Researcher: A tryptophan on one of the target's helices sits among several binder side chains at this site. The target is a glycosyltransferase from Bacillota, possibly just one domain, and the design is a 94-residue minibinder.

Target: MRRVNILGVEISAVNKETAIQYLLENMDKARGRYICACNVHTTVTAHENLDYQAVQNNSFMTLPDGKPLSSVGVRRGYSEMGRVTGPDFMEQVIAATEKSDARHYFYGTTQKNLNALLEYLKANYPQLSIVGCEPSLFRPLTVQEETALCDRINESKADFVWVALGAPRQEKFCAKLSKNTKAVWIAVGGAFNVISGVIPRAPQWMQDHSLEWFYRFMKEPRRLFKRYFVTNSKFIWYLFRDNGVER

Starting binder: DDEEYRAEIAAQIERFADIVYEELKKELTNNPPEFAAALVYVVFGEELSDEELEKLKKEAKERAKNYSKDDFEFLAEIMKLQLEDFLNFVFLGQ

Structure prediction before any mutation:
């Protein structure tokens, strides 16, 4: 499979349809490996941290989870490269495997959020084989806990392990543990909450149907907005510095 | 209806991003060396000494001369897409 090097990160040159097709047609090669989704933030993080970059580059696939990434790929001649978000990828794989023998295991987030995900999946994909569901401990696992988790996953005969722990931790977690299983591990971040409808509610003043809501928001930047601004500026700088806009 | 409301917010984000894009395209293509210098300050202004910043700004300005108008229009498009992705994430959870 072809990859586009963006700031040192090998991003899979796929769109949603080709990513799903490639995974499902190559499950024998995907077992014991992992899939990441990469956006501007994680690309910059990986550019600045070579250990994390290696995790991204050793994946079975690194999905282009940001229009800036797929747009660079299109500019370089990968005309069908498109944004593949974690939620879309997850729900489409689930839909494509609902009526098959494929077995799904879910790991991460809180028990409350997992319950919401399971309720959604049972209502919308009633034939889906769900063979395990575990919340995060919100701390690093011991070696014994890691081994026990892999044993439970292998005993369940899971084909897919969906992981929601947050970047960069989830990608490192998948890279470490996937090799001890016969499943493909997919790091999907907030996809569990997006799919189940557990998403951050927009502030009430934003429900105003004018652009004034945006100007109010931009004049009172939050720590999260400032962090994204710096990261996005770094992405532009690295593209500029490294001749990343070359066709 | 929540779906209709969310669709309206998405449309407003797109309209806003298009307005921002047209301004970015003008700024980046009208004076590329000054854009490059401003970018250095935004990224490194708190990390580097004034002397280091001036050296890096000069290098960035010279590098900007090697890029085409099309290259800077593409950078403006990337900045638009970054804004859209951020706003969709913040306001729509996407």

Modeller: That tryptophan is the target's Trp237. Every structure and outcome here comes from computation, not from measured binding.

Researcher: The first trial makes Asp2Glu, Glu27Ile, Arg63Lys and Leu81Glu. Binder Arg63 meets target Phe240 and Arg241, Leu81 meets target Lys67 and Pro68, and the other two lack steady partners.

Modeller: Predicted binding is improved, and this becomes the parent, the best design so far. Lys63 and Glu81 keep those partners and add hydrogen bonds to target Asn243 and Ser71, respectively. Glu2 forms a salt bridge with target Arg201, while Ile27 stays clear. The added polar pairing may help, though no change is isolated.

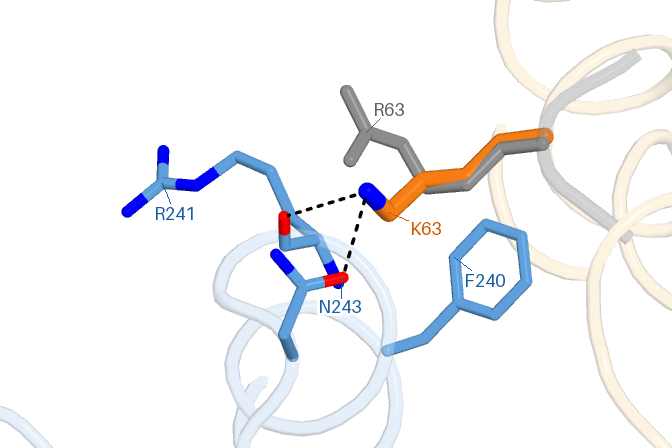
Arg63Lys beside target Phe240, Arg241 and Asn243, with the old side chain gray, the new one orange and target residues blue. In every panel, a dashed line is a polar contact in that particular model; some don't hold up in repeat predictions, and the text doesn't count them.

Researcher: What about Phe16Gln, Leu39Lys, Leu56Phe and Phe91Met? Both phenylalanines touch target Trp213, both leucines touch target Trp237, and Leu39 also meets target Ser233 and Ile236.

Modeller: Predicted affinity is much lower, so the parent stays. Gln16 and Met91 leave Trp213, and Lys39 retains only Ser233, though Phe56 still meets Trp237. Lost hydrophobic cover is the likely cost.

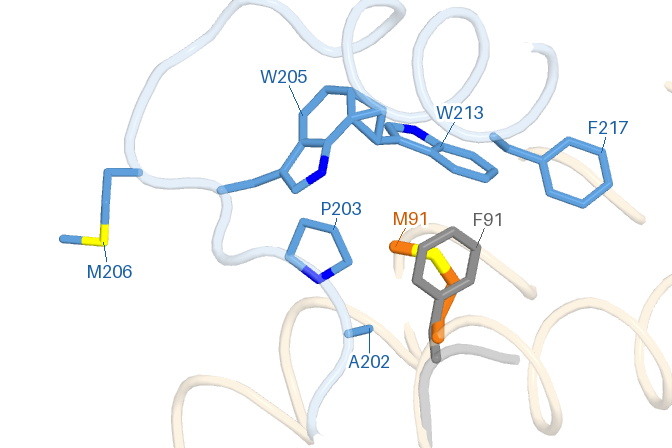
Phe91Met with target Ala202, Met206, Trp213 and Phe217.

Researcher: Take Arg6His, Ile78Phe, Glu81Phe and Asp85Glu. Arg6 grazes target Arg201, Ile78 meets target Pro68, Phe235 and Ile236, Glu81 bonds to target Ser71, and Asp85 holds target Arg83 and the Lys67 backbone.

Modeller: The set is predicted to destabilize the complex. Phe78 reaches further, to target Val72 and Leu239, but His6 loses contact, Phe81 loses the hydrogen bond, and Glu85 shifts to target Tyr228 and Asn232. Two new rings may crowd this part of helix 4.

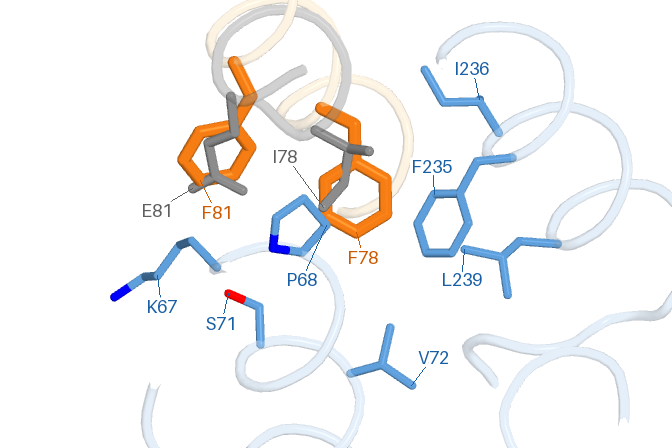
Ile78Phe and Glu81Phe near target Lys67, Pro68, Ser71 and Phe235.

Researcher: And Tyr5Phe, Leu56Ser and Glu81Tyr? The old residues contact target Gln207, Trp237 and the Lys67 to Ser71 stretch, respectively.

Modeller: They are predicted to be tolerated, and the parent is kept. Phe5 adds target Ala202, Met206 and His209, Ser56 lets go, and Tyr81 touches Ser71 without bonding. Either gains offset losses or these contacts matter little.

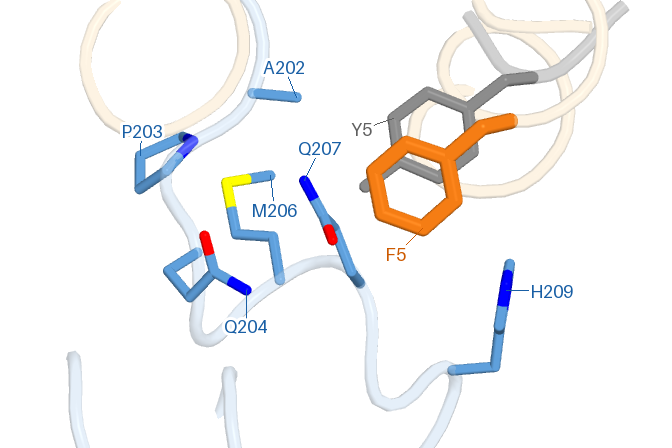
Tyr5Phe beside target Ala202, Met206, Gln207 and His209.

Researcher: Tyr5Phe returns with Ile9Leu, Lys63Tyr and Gln82Met. Ile9 touches target Met206, Lys63 bonds to target Asn243 and the Arg241 backbone, and Gln82 bonds to target Asn232.

Modeller: Predicted binding is reduced. Phe5 again spreads out, and Leu9 moves to target Trp213. Tyr63 and Met82 remain against the target but lose their hydrogen bonds, which Met82's wider nonpolar contact apparently cannot offset.

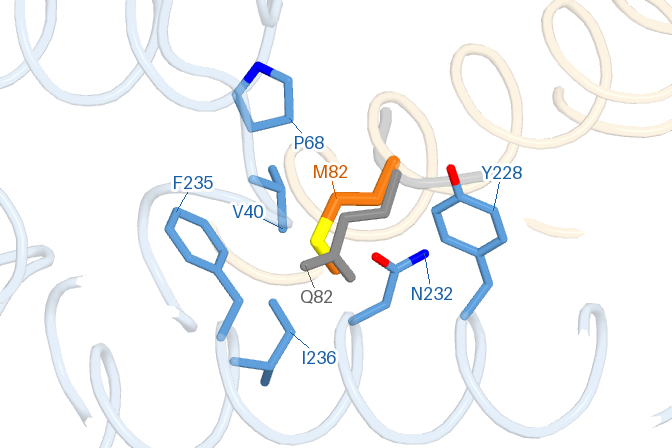
Gln82Met among target Val40, Pro68, Asn232, Phe235 and Ile236.

Researcher: How do Glu2Trp, Gln12Val, Ala60Phe and Phe86Ile fare? On the target, Glu2 pairs with Arg201, Gln12 bonds to Trp213, Ala60 meets Trp237, and Phe86 meets Phe217 and Tyr228.

Modeller: They are predicted to be severely damaging. Trp2 loses the salt bridge, Val12 disengages, and Ile86 merely brushes target Asn232. Phe60 adds target Phe240 and Arg241, but its bulk may wedge the surfaces apart.

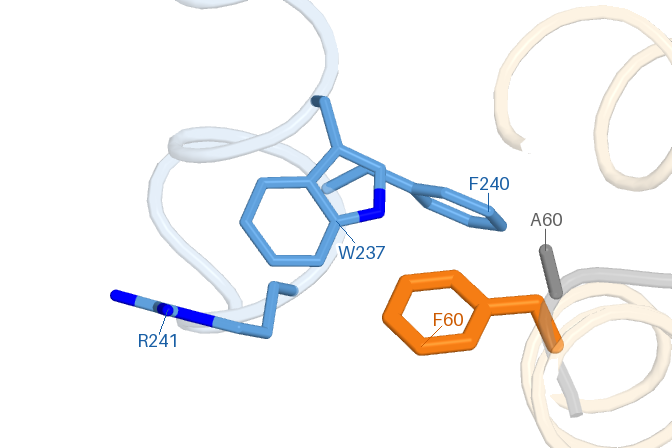
Ala60Phe against target Trp237, Phe240 and Arg241.

Researcher: Consider Tyr5Arg, Glu77Leu and Asp85Glu. Tyr5 touches target Gln207, Glu77 has no steady partner, and Asp85 holds target Arg83 and the Lys67 backbone.

Modeller: This trial is predicted to boost binding, and all three changes enter the parent. Arg5 keeps Gln207, and Leu77 stays off the target. Glu85 now retains both polar links and also lies along target Gly66, Lys67 and Arg83. Its extra length may suit this spot when no new rings sit nearby, though the credit is shared.

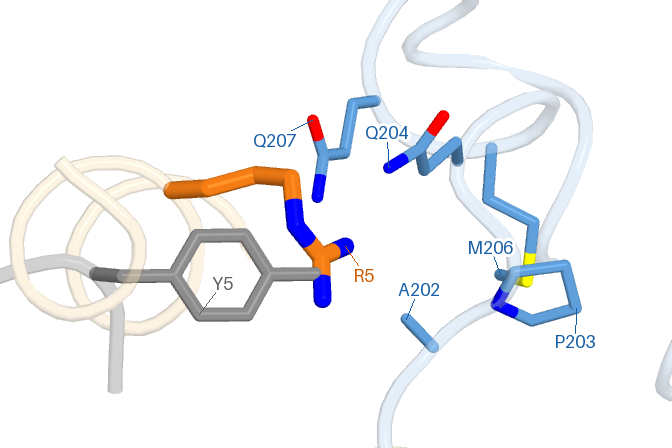
Tyr5Arg near target Met206 and Gln207.

Researcher: Next are Leu39Ala, Leu75Phe, Glu81Asp and Gln82Glu. Leu39 spans target Ser233, Ile236 and Trp237, and Leu75 meets target Ile236, Leu239 and Val245. Glu81 and Gln82 bond to target Ser71 and Asn232.

Modeller: Predicted affinity is lower. Asp81 keeps its bond, but Glu82 loses the one to the Asn232 backbone, as expected without an amide donor. Ala39 falls short of the target, and Phe75 trades Ile236 for target Phe240. Uncovering Ile236 probably contributes.

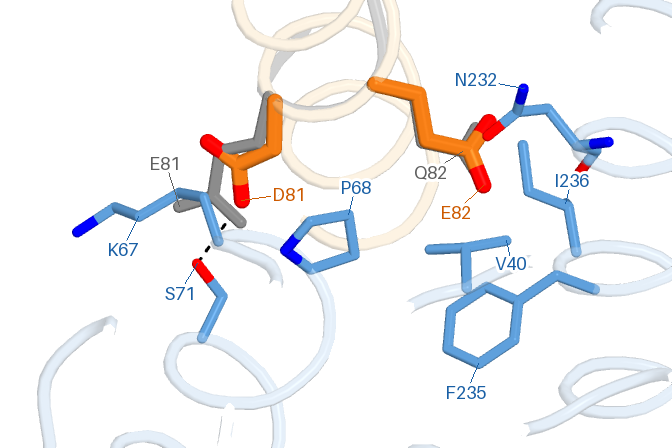
Gln82Glu and Glu81Asp with target Lys67, Pro68, Ser71 and Asn232.

Researcher: What of Leu39Ile, Phe44Tyr, Ala64Phe and Tyr67Phe? Leu39 and Phe44 meet target Trp237, while Ala64 and Tyr67 meet target Phe240. Tyr67 also bonds to that residue's backbone and to target Asn243.

Modeller: The combination is predicted to diminish binding. Ile39 keeps its partners, Tyr44 gains a hydrogen bond to Trp237, and Phe64 still meets Phe240. Phe67, lacking the hydroxyl, loses both bonds. That loss, or crowding at position 64, could explain it.

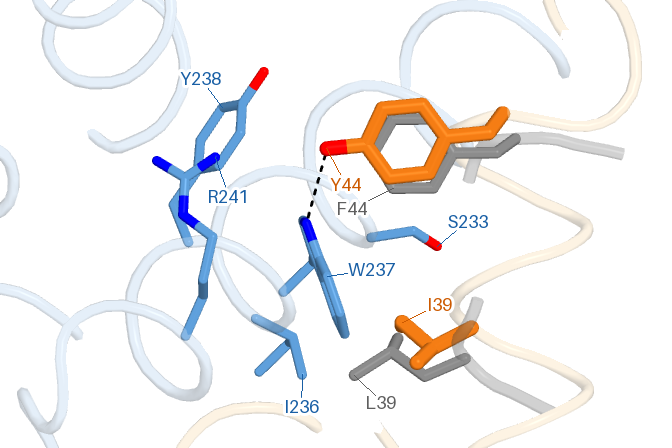
Leu39Ile and Phe44Tyr around target Ser233, Ile236 and Trp237.

Researcher: Now Val43Asp, Tyr67Trp and Asp70Thr. Val43 rests against target Ser233 and Lys234, Tyr67 has those same bonds, and Asp70 bridges target Arg75 and Arg247.

Modeller: These are predicted to be damaging. Asp43 gains hydrogen bonds to both neighbours, and Trp67 keeps Asn243 but loses the backbone bond. Thr70 only grazes Arg75, so giving up the charge pairing is a plausible cause.

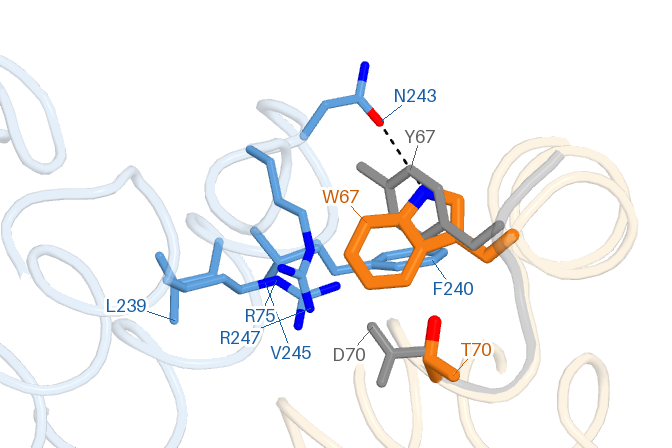
Tyr67Trp and Asp70Thr with target Arg75, Phe240, Asn243 and Arg247.

Researcher: And Arg5Phe, Asp70Ala and Phe91Val? Arg5 meets target Gln207, Asp70 pairs with the target arginines, and Phe91 meets target Trp213 and Phe217.

Modeller: Predicted binding is reduced. Phe5 adds target Met206, Val91 keeps only Trp213, and Ala70 forms no salt bridges. The recurring loss suggests this basic patch favors an acid.

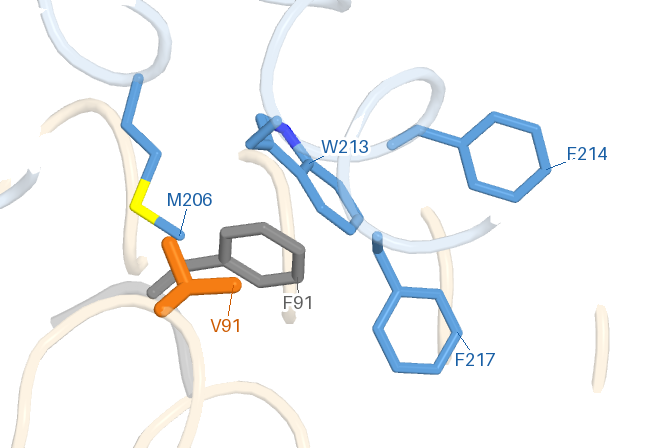
Phe91Val near target Met206, Trp213 and Phe217.

Researcher: Another trial has Leu39Tyr, Val42Asn and Phe91Tyr. Leu39 spans target Ser233 to Trp237, Val42 touches target Phe229, and Phe91 meets target Trp213 and Phe217.

Modeller: It is predicted to destabilize the complex. Tyr39 keeps its partners and bonds to the Ser233 backbone, Asn42 nearly leaves Phe229, and Tyr91 swaps Phe217 for target Met206. Polar groups may fit these largely hydrophobic spots poorly.

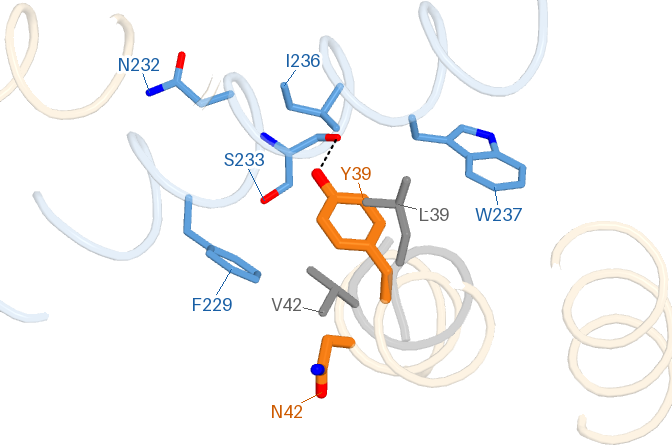
Leu39Tyr and Val42Asn beside target Phe229, Ser233, Ile236 and Trp237.

Researcher: What happens with Glu2Asp, Ile78Val, Phe86Leu and Phe91Leu? Glu2 has no steady partner in this parent. On the target, Ile78 meets Pro68, Phe235, Ile236 and Leu239, Phe86 meets Phe217, Phe225 and Tyr228, and Phe91 meets Trp213 and Phe217.

Modeller: Predicted binding is essentially unchanged, so the parent stands. Asp2 pairs with target Arg201, and Val78 keeps every partner. Leu86 retains only Tyr228 and Leu91 only Trp213, suggesting that rings there, and contact with Phe217, are dispensable in this combination.

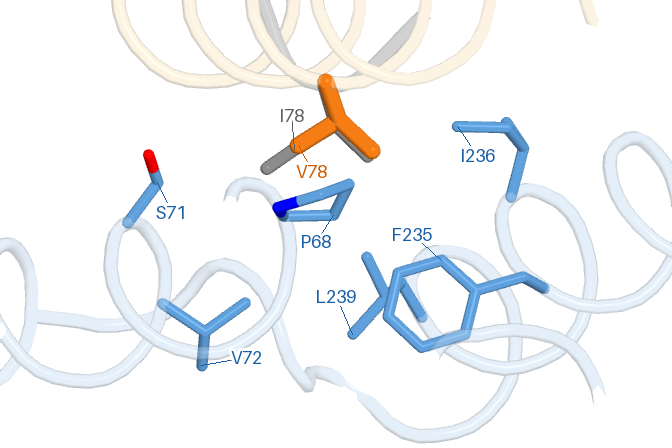
Ile78Val among target Pro68, Phe235, Ile236 and Leu239.

Researcher: Take Leu39Val, Phe44Trp, Tyr67Ile and Phe74Glu. Leu39 and Phe44 flank target Trp237, Tyr67 bonds to target Phe240 and Asn243, and Phe74 covers target Ser71, Val72, Arg75 and Val245.

Modeller: Predicted affinity is far lower. Val39 keeps only Trp237, Trp44 adds target Tyr238, and Ile67 loses its hydrogen bonds. Glu74 pairs with Arg75 but leaves Ser71 and Val72, while binder Asp70 loses its salt bridges. The new acid seems to compete for Arg75 while sacrificing hydrophobic cover.

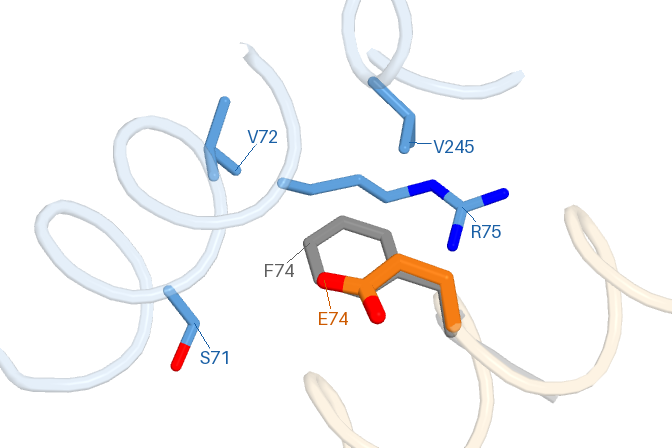
Phe74Glu with target Ser71, Val72, Arg75 and Val245.

Researcher: How about Val43Phe, Leu75Phe and Glu85Leu? On the target, Val43 meets Ser233 and Lys234, Leu75 meets Ile236, Leu239 and Val245, and Glu85 holds Lys67 and Arg83.

Modeller: They are predicted to diminish binding sharply. Phe43 shifts from Ser233 to target Trp237, Phe75 again leaves Ile236, and Leu85 touches only target Pro68. Losing the polar anchor while enlarging snug side chains probably accounts for it.

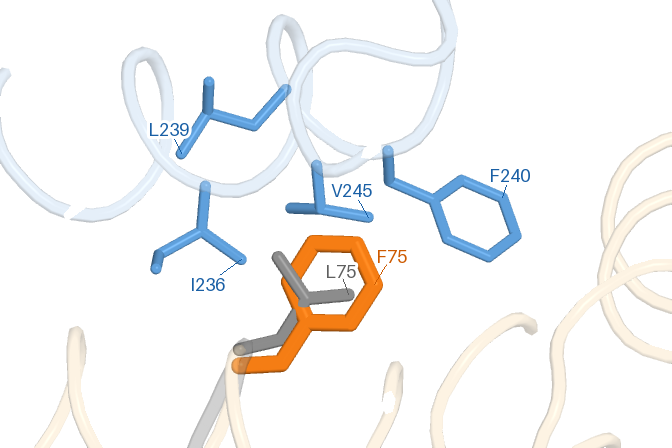
Leu75Phe near target Ile236, Leu239, Phe240 and Val245.

Researcher: And Glu46Trp, Asp71Ala and Glu85Asp? These acids form salt bridges with target Lys226, Arg75 and Arg83, respectively.

Modeller: The changes are predicted to be damaging. Trp46 still touches Lys226 and Ala71 sits by target Val245 and Glu246, but neither can pair charges. Asp85 keeps its polar links with less surrounding contact. The lost salt bridges are a likely cause.

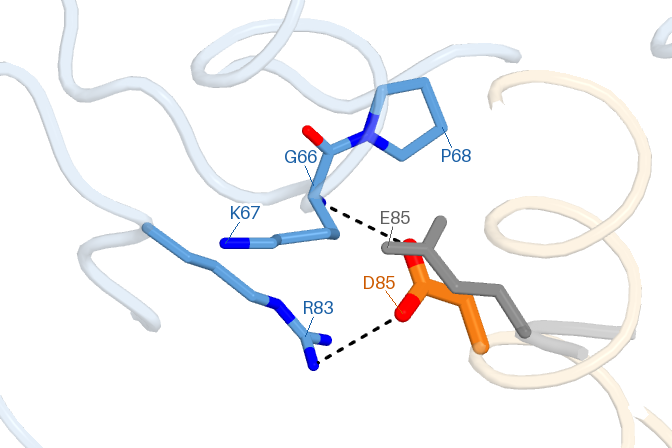
Glu85Asp beside target Gly66, Lys67 and Arg83.

Researcher: Which design is best overall?

Modeller: The parent from the seventh trial, carrying Asp2Glu, Tyr5Arg, Glu27Ile, Arg63Lys, Glu77Leu, Leu81Glu and Asp85Glu. Its predicted binding is improved over the start, and its interface is modelled with confidence.

Final binder: DEEERRAEIAAQIERFADIVYEELKKILTNNPPEFAAALVYVVFGEELSDEELEKLKKEAKEKAKNYSKDDFEFLALIMKEQLEEFLNFVFLGQ

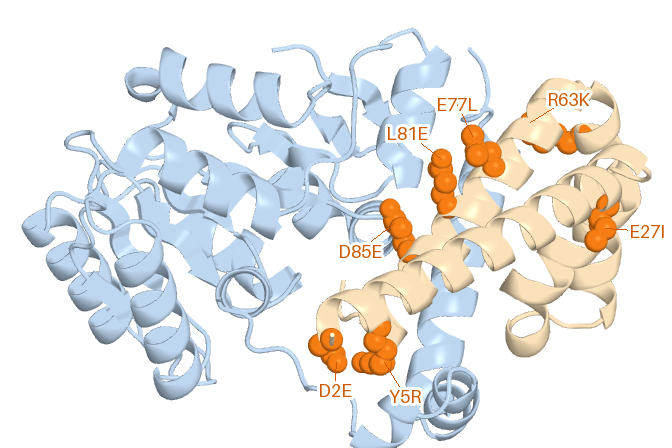
The final complex, with the target pale blue, the binder pale orange and side chains that differ from the start as orange spheres.

Researcher: So what does this target want?

Modeller: Since changes came in groups, preferences at single positions are inferences. The predictions favor close hydrophobic cover of target Ile236, Trp237 and Phe240 by binder Leu39, Phe44 and Leu75, with small alanines at 60 and 64. Alongside, they favor binder valines at 42 and 43, Phe74, and isoleucine or valine at 78. Leucine appears sufficient at binder positions 86 and 91.

Around that core, they favor acids at binder positions 46, 70, 71 and 85 facing target Lys226, Arg75, Arg247 and Arg83, and hydrogen bonds from binder Lys63, Tyr67 and Gln82. They argue against removing those polar anchors, making the hydrophobic positions polar, or forcing large rings into snug spots merely to add contact.